Editing a minibinder against MraZ

The target is the transcriptional regulator MraZ from Coprothermobacter: MGTMDVLTGEYEYTLDSKSRFLMPAEFRAYLGDPMYFVRGFENCIYVYSEEKWQKMAEDIRNLPWSSDAARWVKRIWFSSSLKVRTDPQGRVLIPQVYREHVLKSGKVVVLGCFDYVEIWDEERWRTEASEKIGLLSQFLQEANQ

The starting design is a 63-residue minibinder: DEWFRLSEEEKREALRILEEAAKRMPGKARRLAEFIVERAKETGSSNDFFLALFVVAMLEAKQ

Predicted starting complex, target first:
Amino acid sequence: MGTMDVLTGEYEYTLDSKSRFLMPAEFRAYLGDPMYFVRGFENCIYVYSEEKWQKMAEDIRNLPWSSDAARWVKRIWFSSSLKVRTDPQGRVLIPQVYREHVLKSGKVVVLGCFDYVEIWDEERWRTEASEKIGLLSQFLQEANQ
Amino acid sequence: DEWFRLSEEEKREALRILEEAAKRMPGKARRLAEFIVERAKETGSSNDFFLALFVVAMLEAKQ
């Protein structure tokens, strides 16, 4: 049963007046509480369980301090990481910085991505991300041949 | 405004770091580093510079 516990699916939500949404129950169970919001490599939010975030953080922390690139990565990644807790109903509050700069439409698309979650502004998802998802699907199909 | 935004000065410094690091890399690692750095130059996006910094730092750690 544990080998089938992966995050999949696409869900659309409208943020409430306090910029919260009800995270899908399966996603909440997988991510746990607290969860970590991290700046994505696209204009989106990556959401990790605390366990996964700690493993990534250890890998990044162990990069050589003598590398200028590594110091820059540590600065960007750790300064942008935010611990987020769900409320008693399972709603997630989107931190202010994300609302001001990443999630402008008031609607979000929430994606299960195997072992983490992505949160996208809905308008941005429809315009810049959907073709990349199609290419990824083709790549995965080819890799399984 | 992006959540994280590099200024033009920061992008120039990031590029200097990336290009110098790529020159120090051997063979295949160098070609991969040069590829990701060139993508950042072409797009000019803060996200692509961050991705390039991440990839280069990870490649350096394996040297």

The site on MraZ has a largely hydrophobic helical face (A69, A70, W72, V73, I76, W77), a loop running from G40 to C44 just after R39, and a patch around Y98, H101 and V102. The binder meets it with its N-terminal loop and its first and third helices. All structures and binding changes here are computed, not measured. Edits always refer to binder residues, and the baseline is the best design so far.

The first step swaps in I17->P + A61->R, which is predicted to leave a much weaker binder. Binder I17 rests on target D68, A69 and W72, while A61 only grazes the target. The variant has no reliable pose. Proline probably disrupts the first helix, though arginine may contribute.

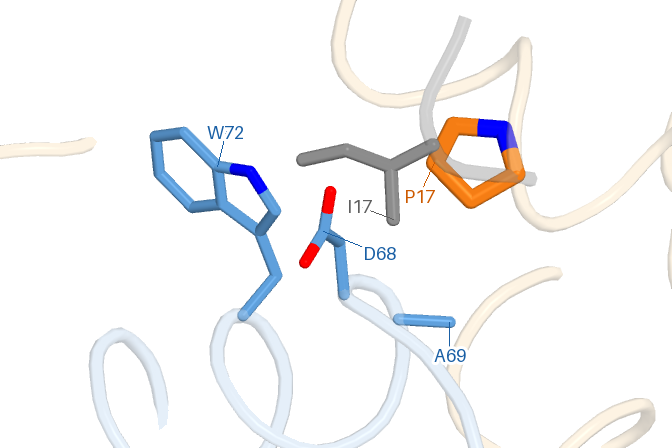
I17->P beside target D68, A69 and W72, with the old side chain gray, the new one orange and target residues blue. Throughout, dashed lines are the polar contacts of just the one model drawn; only those that persist from model to model count as bonds in the text.

The binder is next changed by I17->K + N47->F, and what follows is a predicted impairment. Binder N47 hydrogen-bonds to target R39 and N43, which a phenylalanine side chain cannot do, and lysine brings charge to a packing position. Either could explain the uncertain docking.

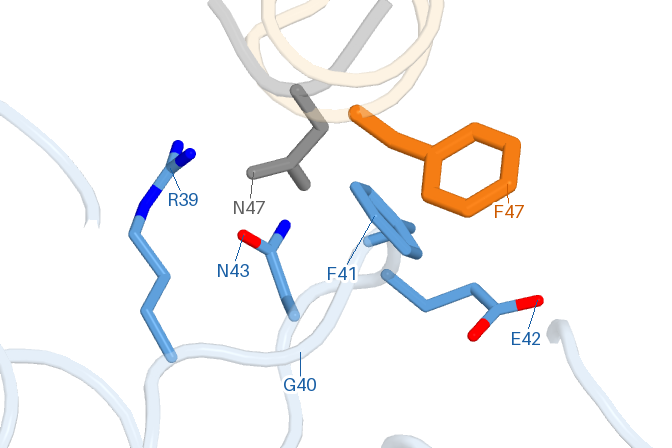
N47->F near target R39, F41 and N43, with the variant laid onto the earlier pose.

On the next prediction, L6->W + F50->W would make binding stronger. Binder residue 6 keeps target W72 and adds I76. Residue 50 keeps target F41, I76 and W77 and adds V73. The larger rings seem to cover this hydrophobic face more fully, and both enter the baseline.

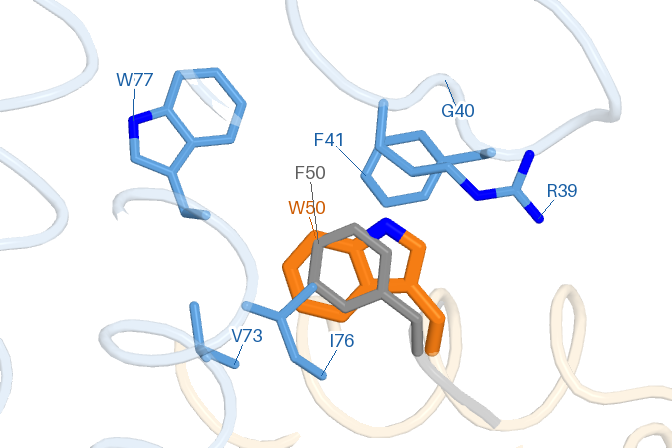
F50->W among target F41, V73, I76 and W77.

The computed outcome for D1->L + A57->W, against that baseline, is a large loss. Binder D1 gives up salt bridges to target K104 and R124. A57 sits against target A69 and A70, where tryptophan probably lacks room, but no dependable pose emerges to confirm it.

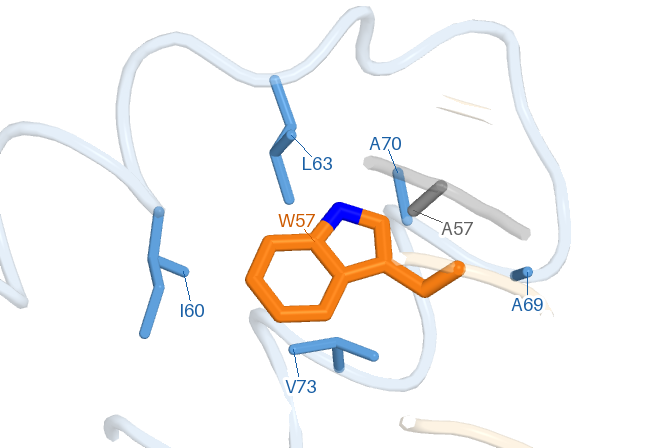
A57->W beside target L63, A69, A70 and V73.

Adding N47->Q + L53->T + E60->P should make binding far weaker, and the model cannot place this variant with confidence. Glutamine lengthens a hydrogen-bonding side chain, threonine offers target A69 and W72 less hydrophobic surface, and proline removes the side chain that bonds to target S67. Any could be responsible.

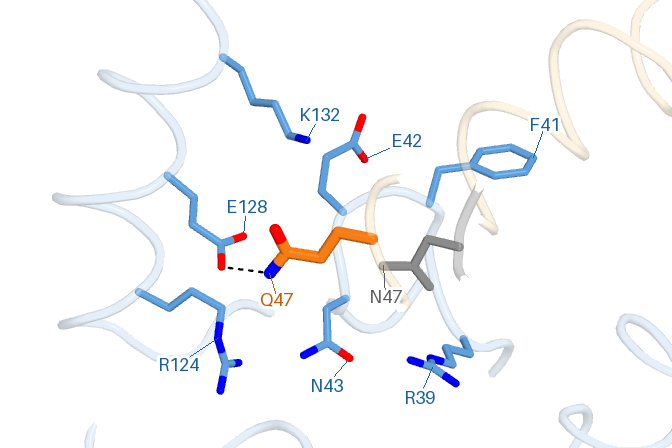
N47->Q near target R39, F41, E42 and N43.

Swapping in I17->Y + N47->D is expected to give a much weaker binder, again without a trustworthy pose. Tyrosine may be too bulky beside target A69 and W72. Aspartate could pair with target R39, but it loses asparagine's donor group and lies near target E42.

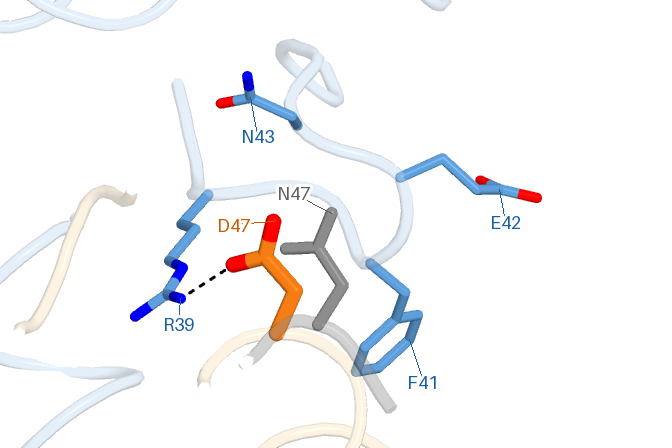
N47->D near target R39, F41, E42 and N43.

With D1->E + W3->P, the predicted effect is an enhancement. Binder residue 1 loses its salt bridges, and residue 3 trades broad packing for target H101 alone. Meanwhile binder F4 reaches target Y98, and binder S46 hydrogen-bonds to target R39. The edited residues' contacts do not explain the gain, though proline may help the loop settle differently. Both edits are carried forward.

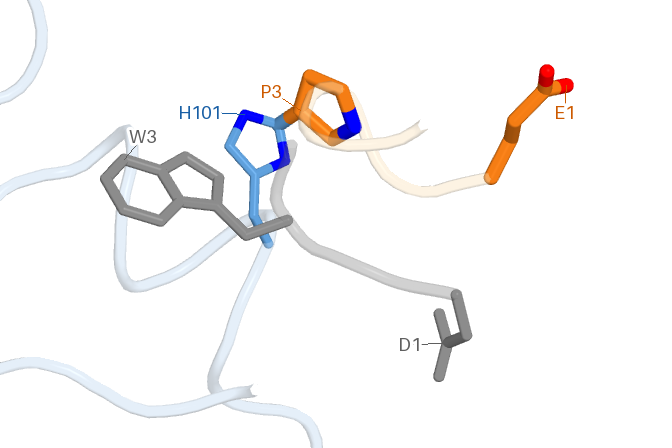
W3->P + D1->E with target H101, the old binder laid onto the new pose.

By prediction, W6->N + F54->Y would weaken binding. Binder N6 lets go of target W72 and I76, and binder E13, A14 and I17 also leave W72. Y54 keeps target F41 and V73 but loses I60. Both edits add polarity against hydrophobic surface, a plausible cause.

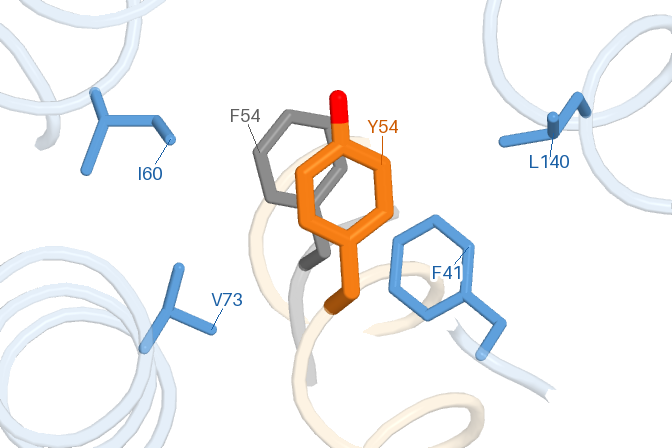
F54->Y near target F41, I60 and V73.

For I17->L + L51->V, the modelled result is a large loss. Binder V51 still touches target F41, but L17 no longer reaches target W72, and neither do binder W6, E13 and A14. Both edits are conservative, which suggests that exact shape matters here.

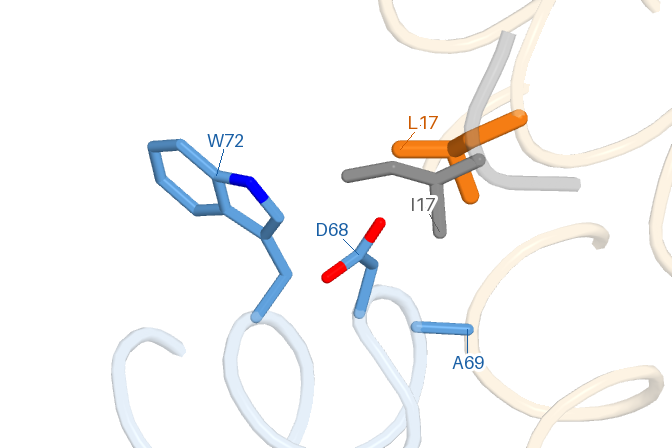
I17->L beside target D68, A69 and W72.

Introducing W6->L + E42->R + W50->F should make predicted binding much weaker. Binder L6 loses target I76, F50 loses target V73 and W77, and the first helix slips off target W72. Binder residue 42 has no lasting contact either way, so the smaller side chains are the likelier cause.

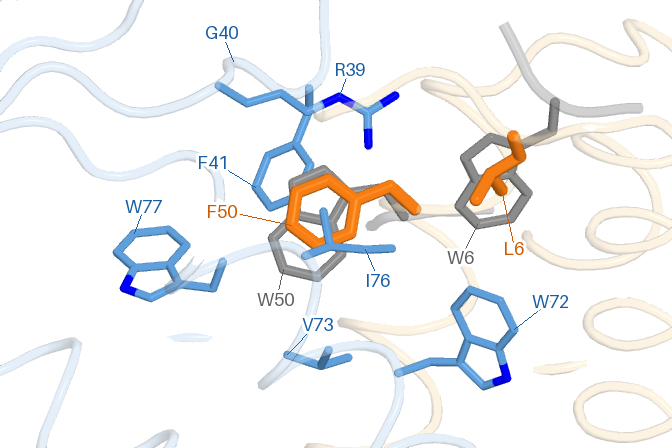
W50->F + W6->L against target F41, W72, V73, I76 and W77.

Swapping in E13->R + A57->D + M58->Q is predicted to leave a far weaker binder, with its placement unresolved. The original residues pack on target W72, on A69 and A70, and on L63, respectively. Burying aspartate against two alanines looks costly, but the step does not isolate it.

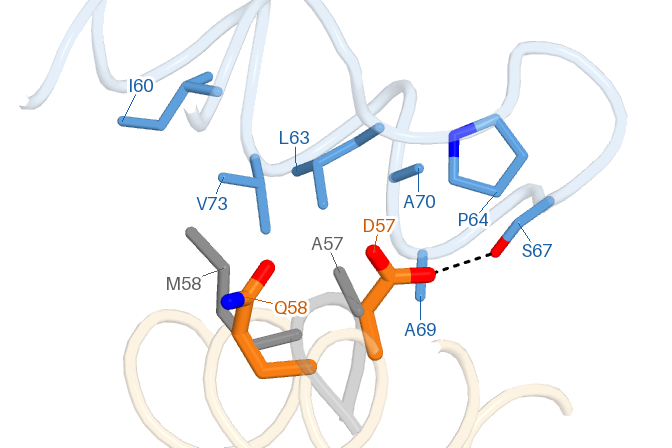
A57->D + M58->Q near target L63, A69 and A70.

The next change is E2->M + A57->V, and computed binding suffers. Binder M2 finds target W72 and I76, and V57 adds target L63 and V73. However, binder P3 loses target H101 and binder F54 loses target I60. The new contacts may come at the cost of the existing fit.

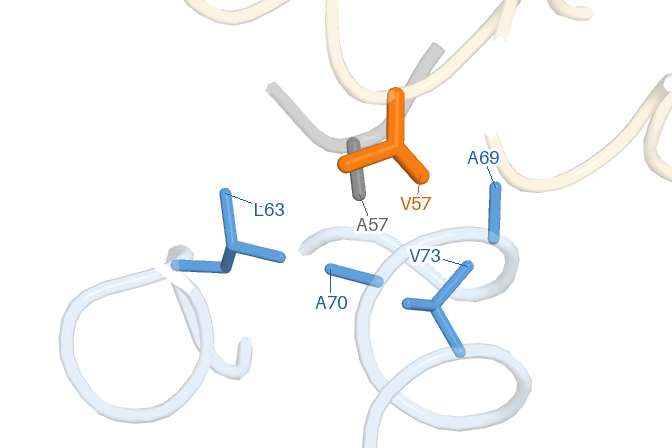
A57->V among target L63, A69, A70 and V73.

On this prediction, W6->L + W50->F would make binding much weaker. Binder L6 again loses target I76, while F50 loses target R39, V73 and W77. The earlier drop therefore does not need E42->R. The tryptophans matter as a pair, although their separate shares remain unknown.

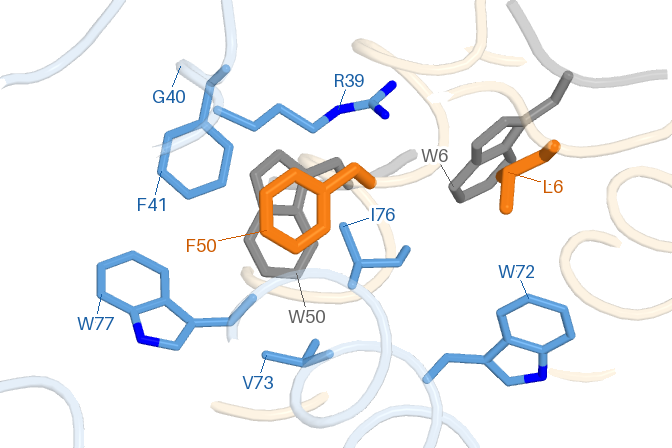
W50->F + W6->L with target R39, F41, W72, V73, I76 and W77.

Compared with the baseline, I36->A + N47->D + L51->A comes out as a predicted loss. Binder A36 picks up target L135, and A51 still touches target F41. D47 forms a salt bridge with target R39 but gives up the hydrogen bond to N43 and the packing on F41 and E42. The new charge pair apparently cannot offset the combined changes.

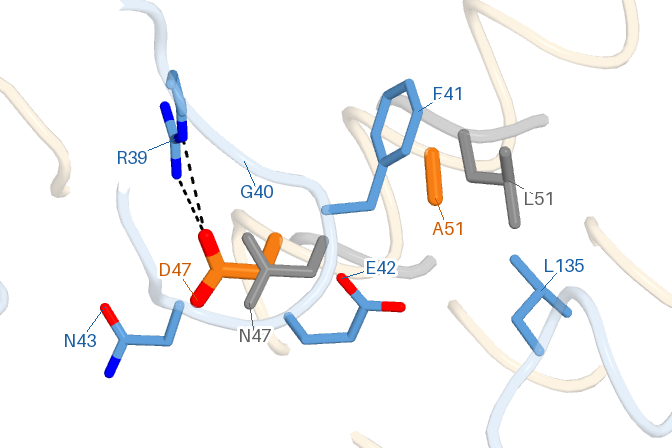
N47->D + L51->A near target R39, F41, E42 and N43.

Adding L51->W + L53->M + V56->F is expected to weaken binding. Binder W51 still touches only target F41, M53 adds target V73, and F56 finds no steady partner. Binder S46 and N47 both lose their hydrogen bonds to target R39, so the extra bulk may be shifting the third helix.

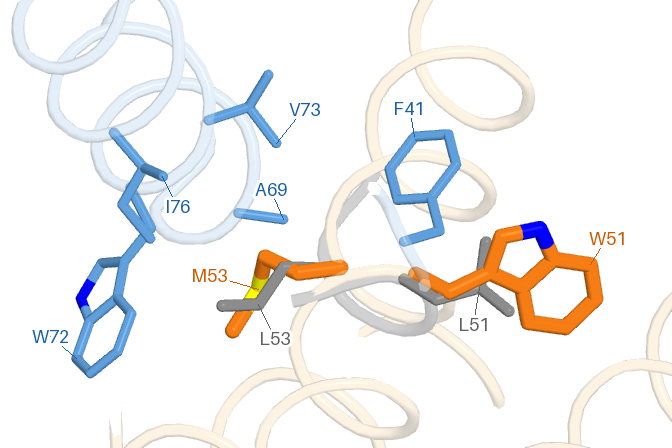
L53->M + L51->W against target F41, A69, W72 and V73.

Swapping in F4->Y + K23->R + R24->K gives a stronger predicted binder. Binder Y4 keeps target R39 and Y98, trades H101 for N43 and V102, and hydrogen-bonds to the backbone of target C44. Binder P3 also gains target V102 and R124. Residues 23 and 24 make no steady target contact, so the new hydroxyl is the likeliest explanation, though untested alone. All three join the baseline.

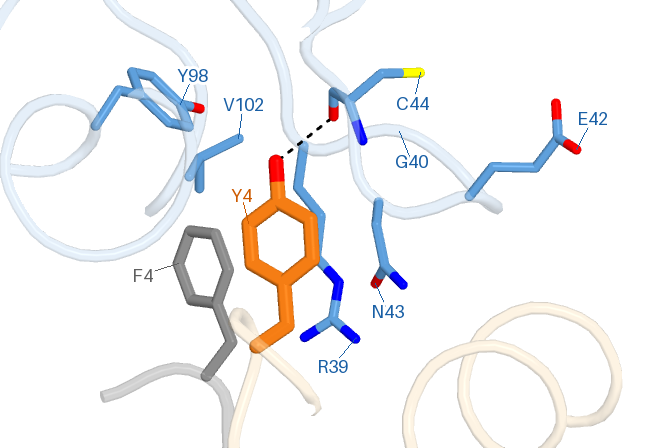
F4->Y among target R39, N43, C44, Y98 and V102.

After P3->Q + S46->Y, the model predicts severe impairment. Binder Q3 hydrogen-bonds to the backbone of target H101 and V102, but Y46 merely packs on target R39, where serine made a hydrogen bond. Binder Y4 loses target N43, Y98 and its bond to C44, suggesting that the loop is displaced.

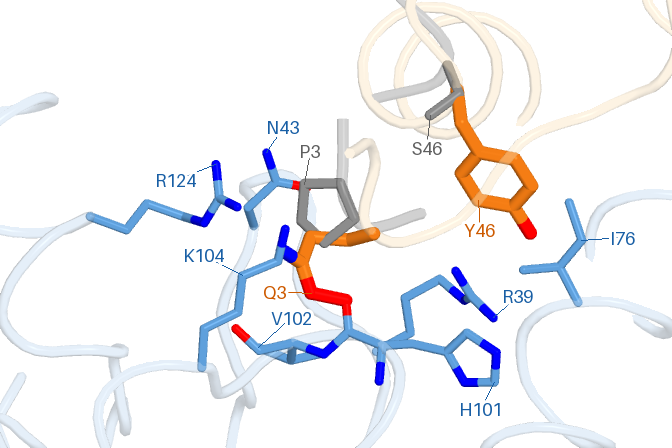
P3->Q + S46->Y near target R39, N43, H101 and V102.

In the prediction, E10->Q + I17->M would make binding far weaker. Binder residue 10 loses only a glancing contact with target W72. M17, like leucine earlier, keeps target D68 and A69 but misses W72, and binder P3 and Y4 shed contacts too. Isoleucine's branching near the backbone may be what fits this spot.

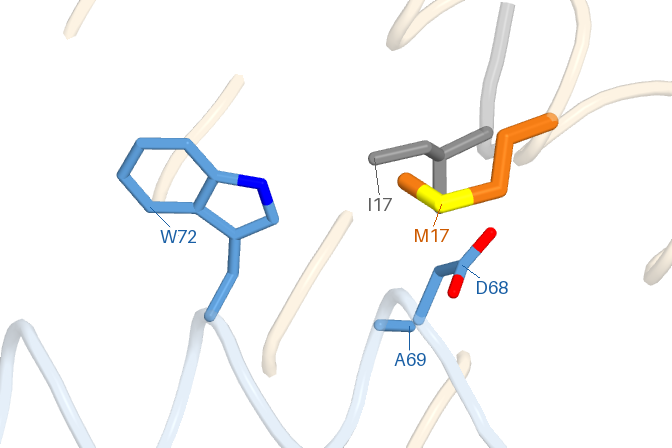
I17->M beside target D68, A69 and W72.

The predicted outcome for E13->R + N47->H + L53->K is a large loss, with no convincing pose. Binder E13 and L53 both lie against target W72, and lysine would bring charge into that packing. Histidine may not reproduce the hydrogen bonds from binder N47 to target R39 and N43. These effects cannot be separated.

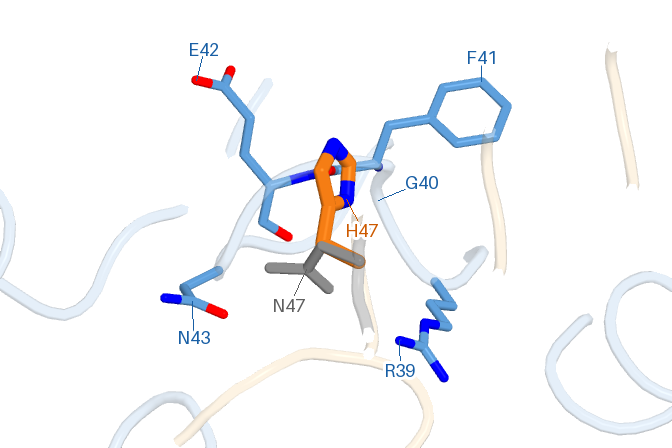
N47->H near target R39, F41 and N43, with the variant laid onto the earlier pose.

The best design overall carries D1->E + W3->P + F4->Y + L6->W + K23->R + R24->K + F50->W. It is predicted to bind far better than the start, with a confidently modelled interface. Its sequence is: EEPYRWSEEEKREALRILEEAARKMPGKARRLAEFIVERAKETGSSNDFWLALFVVAMLEAKQ

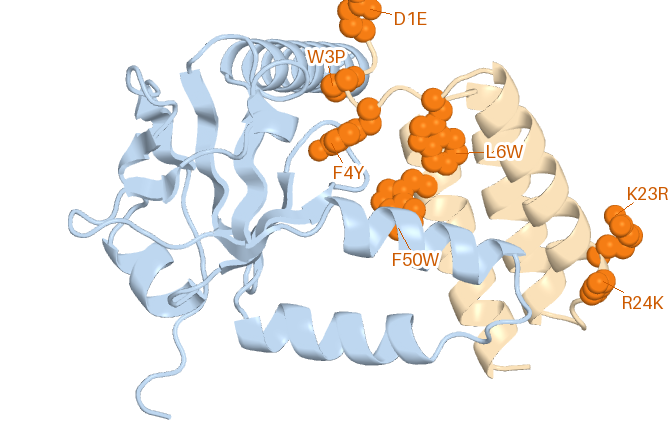
The final complex, with the target pale blue, the binder pale orange and side chains that differ from the start as orange spheres.

The predictions favor a binder that covers the hydrophobic face of MraZ closely. That means tryptophans at binder positions 6 and 50, reaching target F41, W72, V73, I76 and W77 between them, with L51, L53, F54 and M58 packing alongside. Target W72 is best also held by binder E13, A14 and an isoleucine at 17, and position 57 is best left as alanine against target A69 and A70.

At the polar edge, they favor binder S46 and N47 hydrogen-bonding to target R39, with N47 also bonding to target N43. In the binder's N-terminal loop, they favor proline at 3 and a tyrosine at 4 that reaches the backbone of target C44.

They disfavor proline in the contacting helices, charged or polar groups in the hydrophobic packing, and bulk that adds contacts while dislodging existing ones. Every variant that replaces binder I17, N47, L53 or A57 fares worse, but edits always come in groups, so these preferences for single positions remain inferences.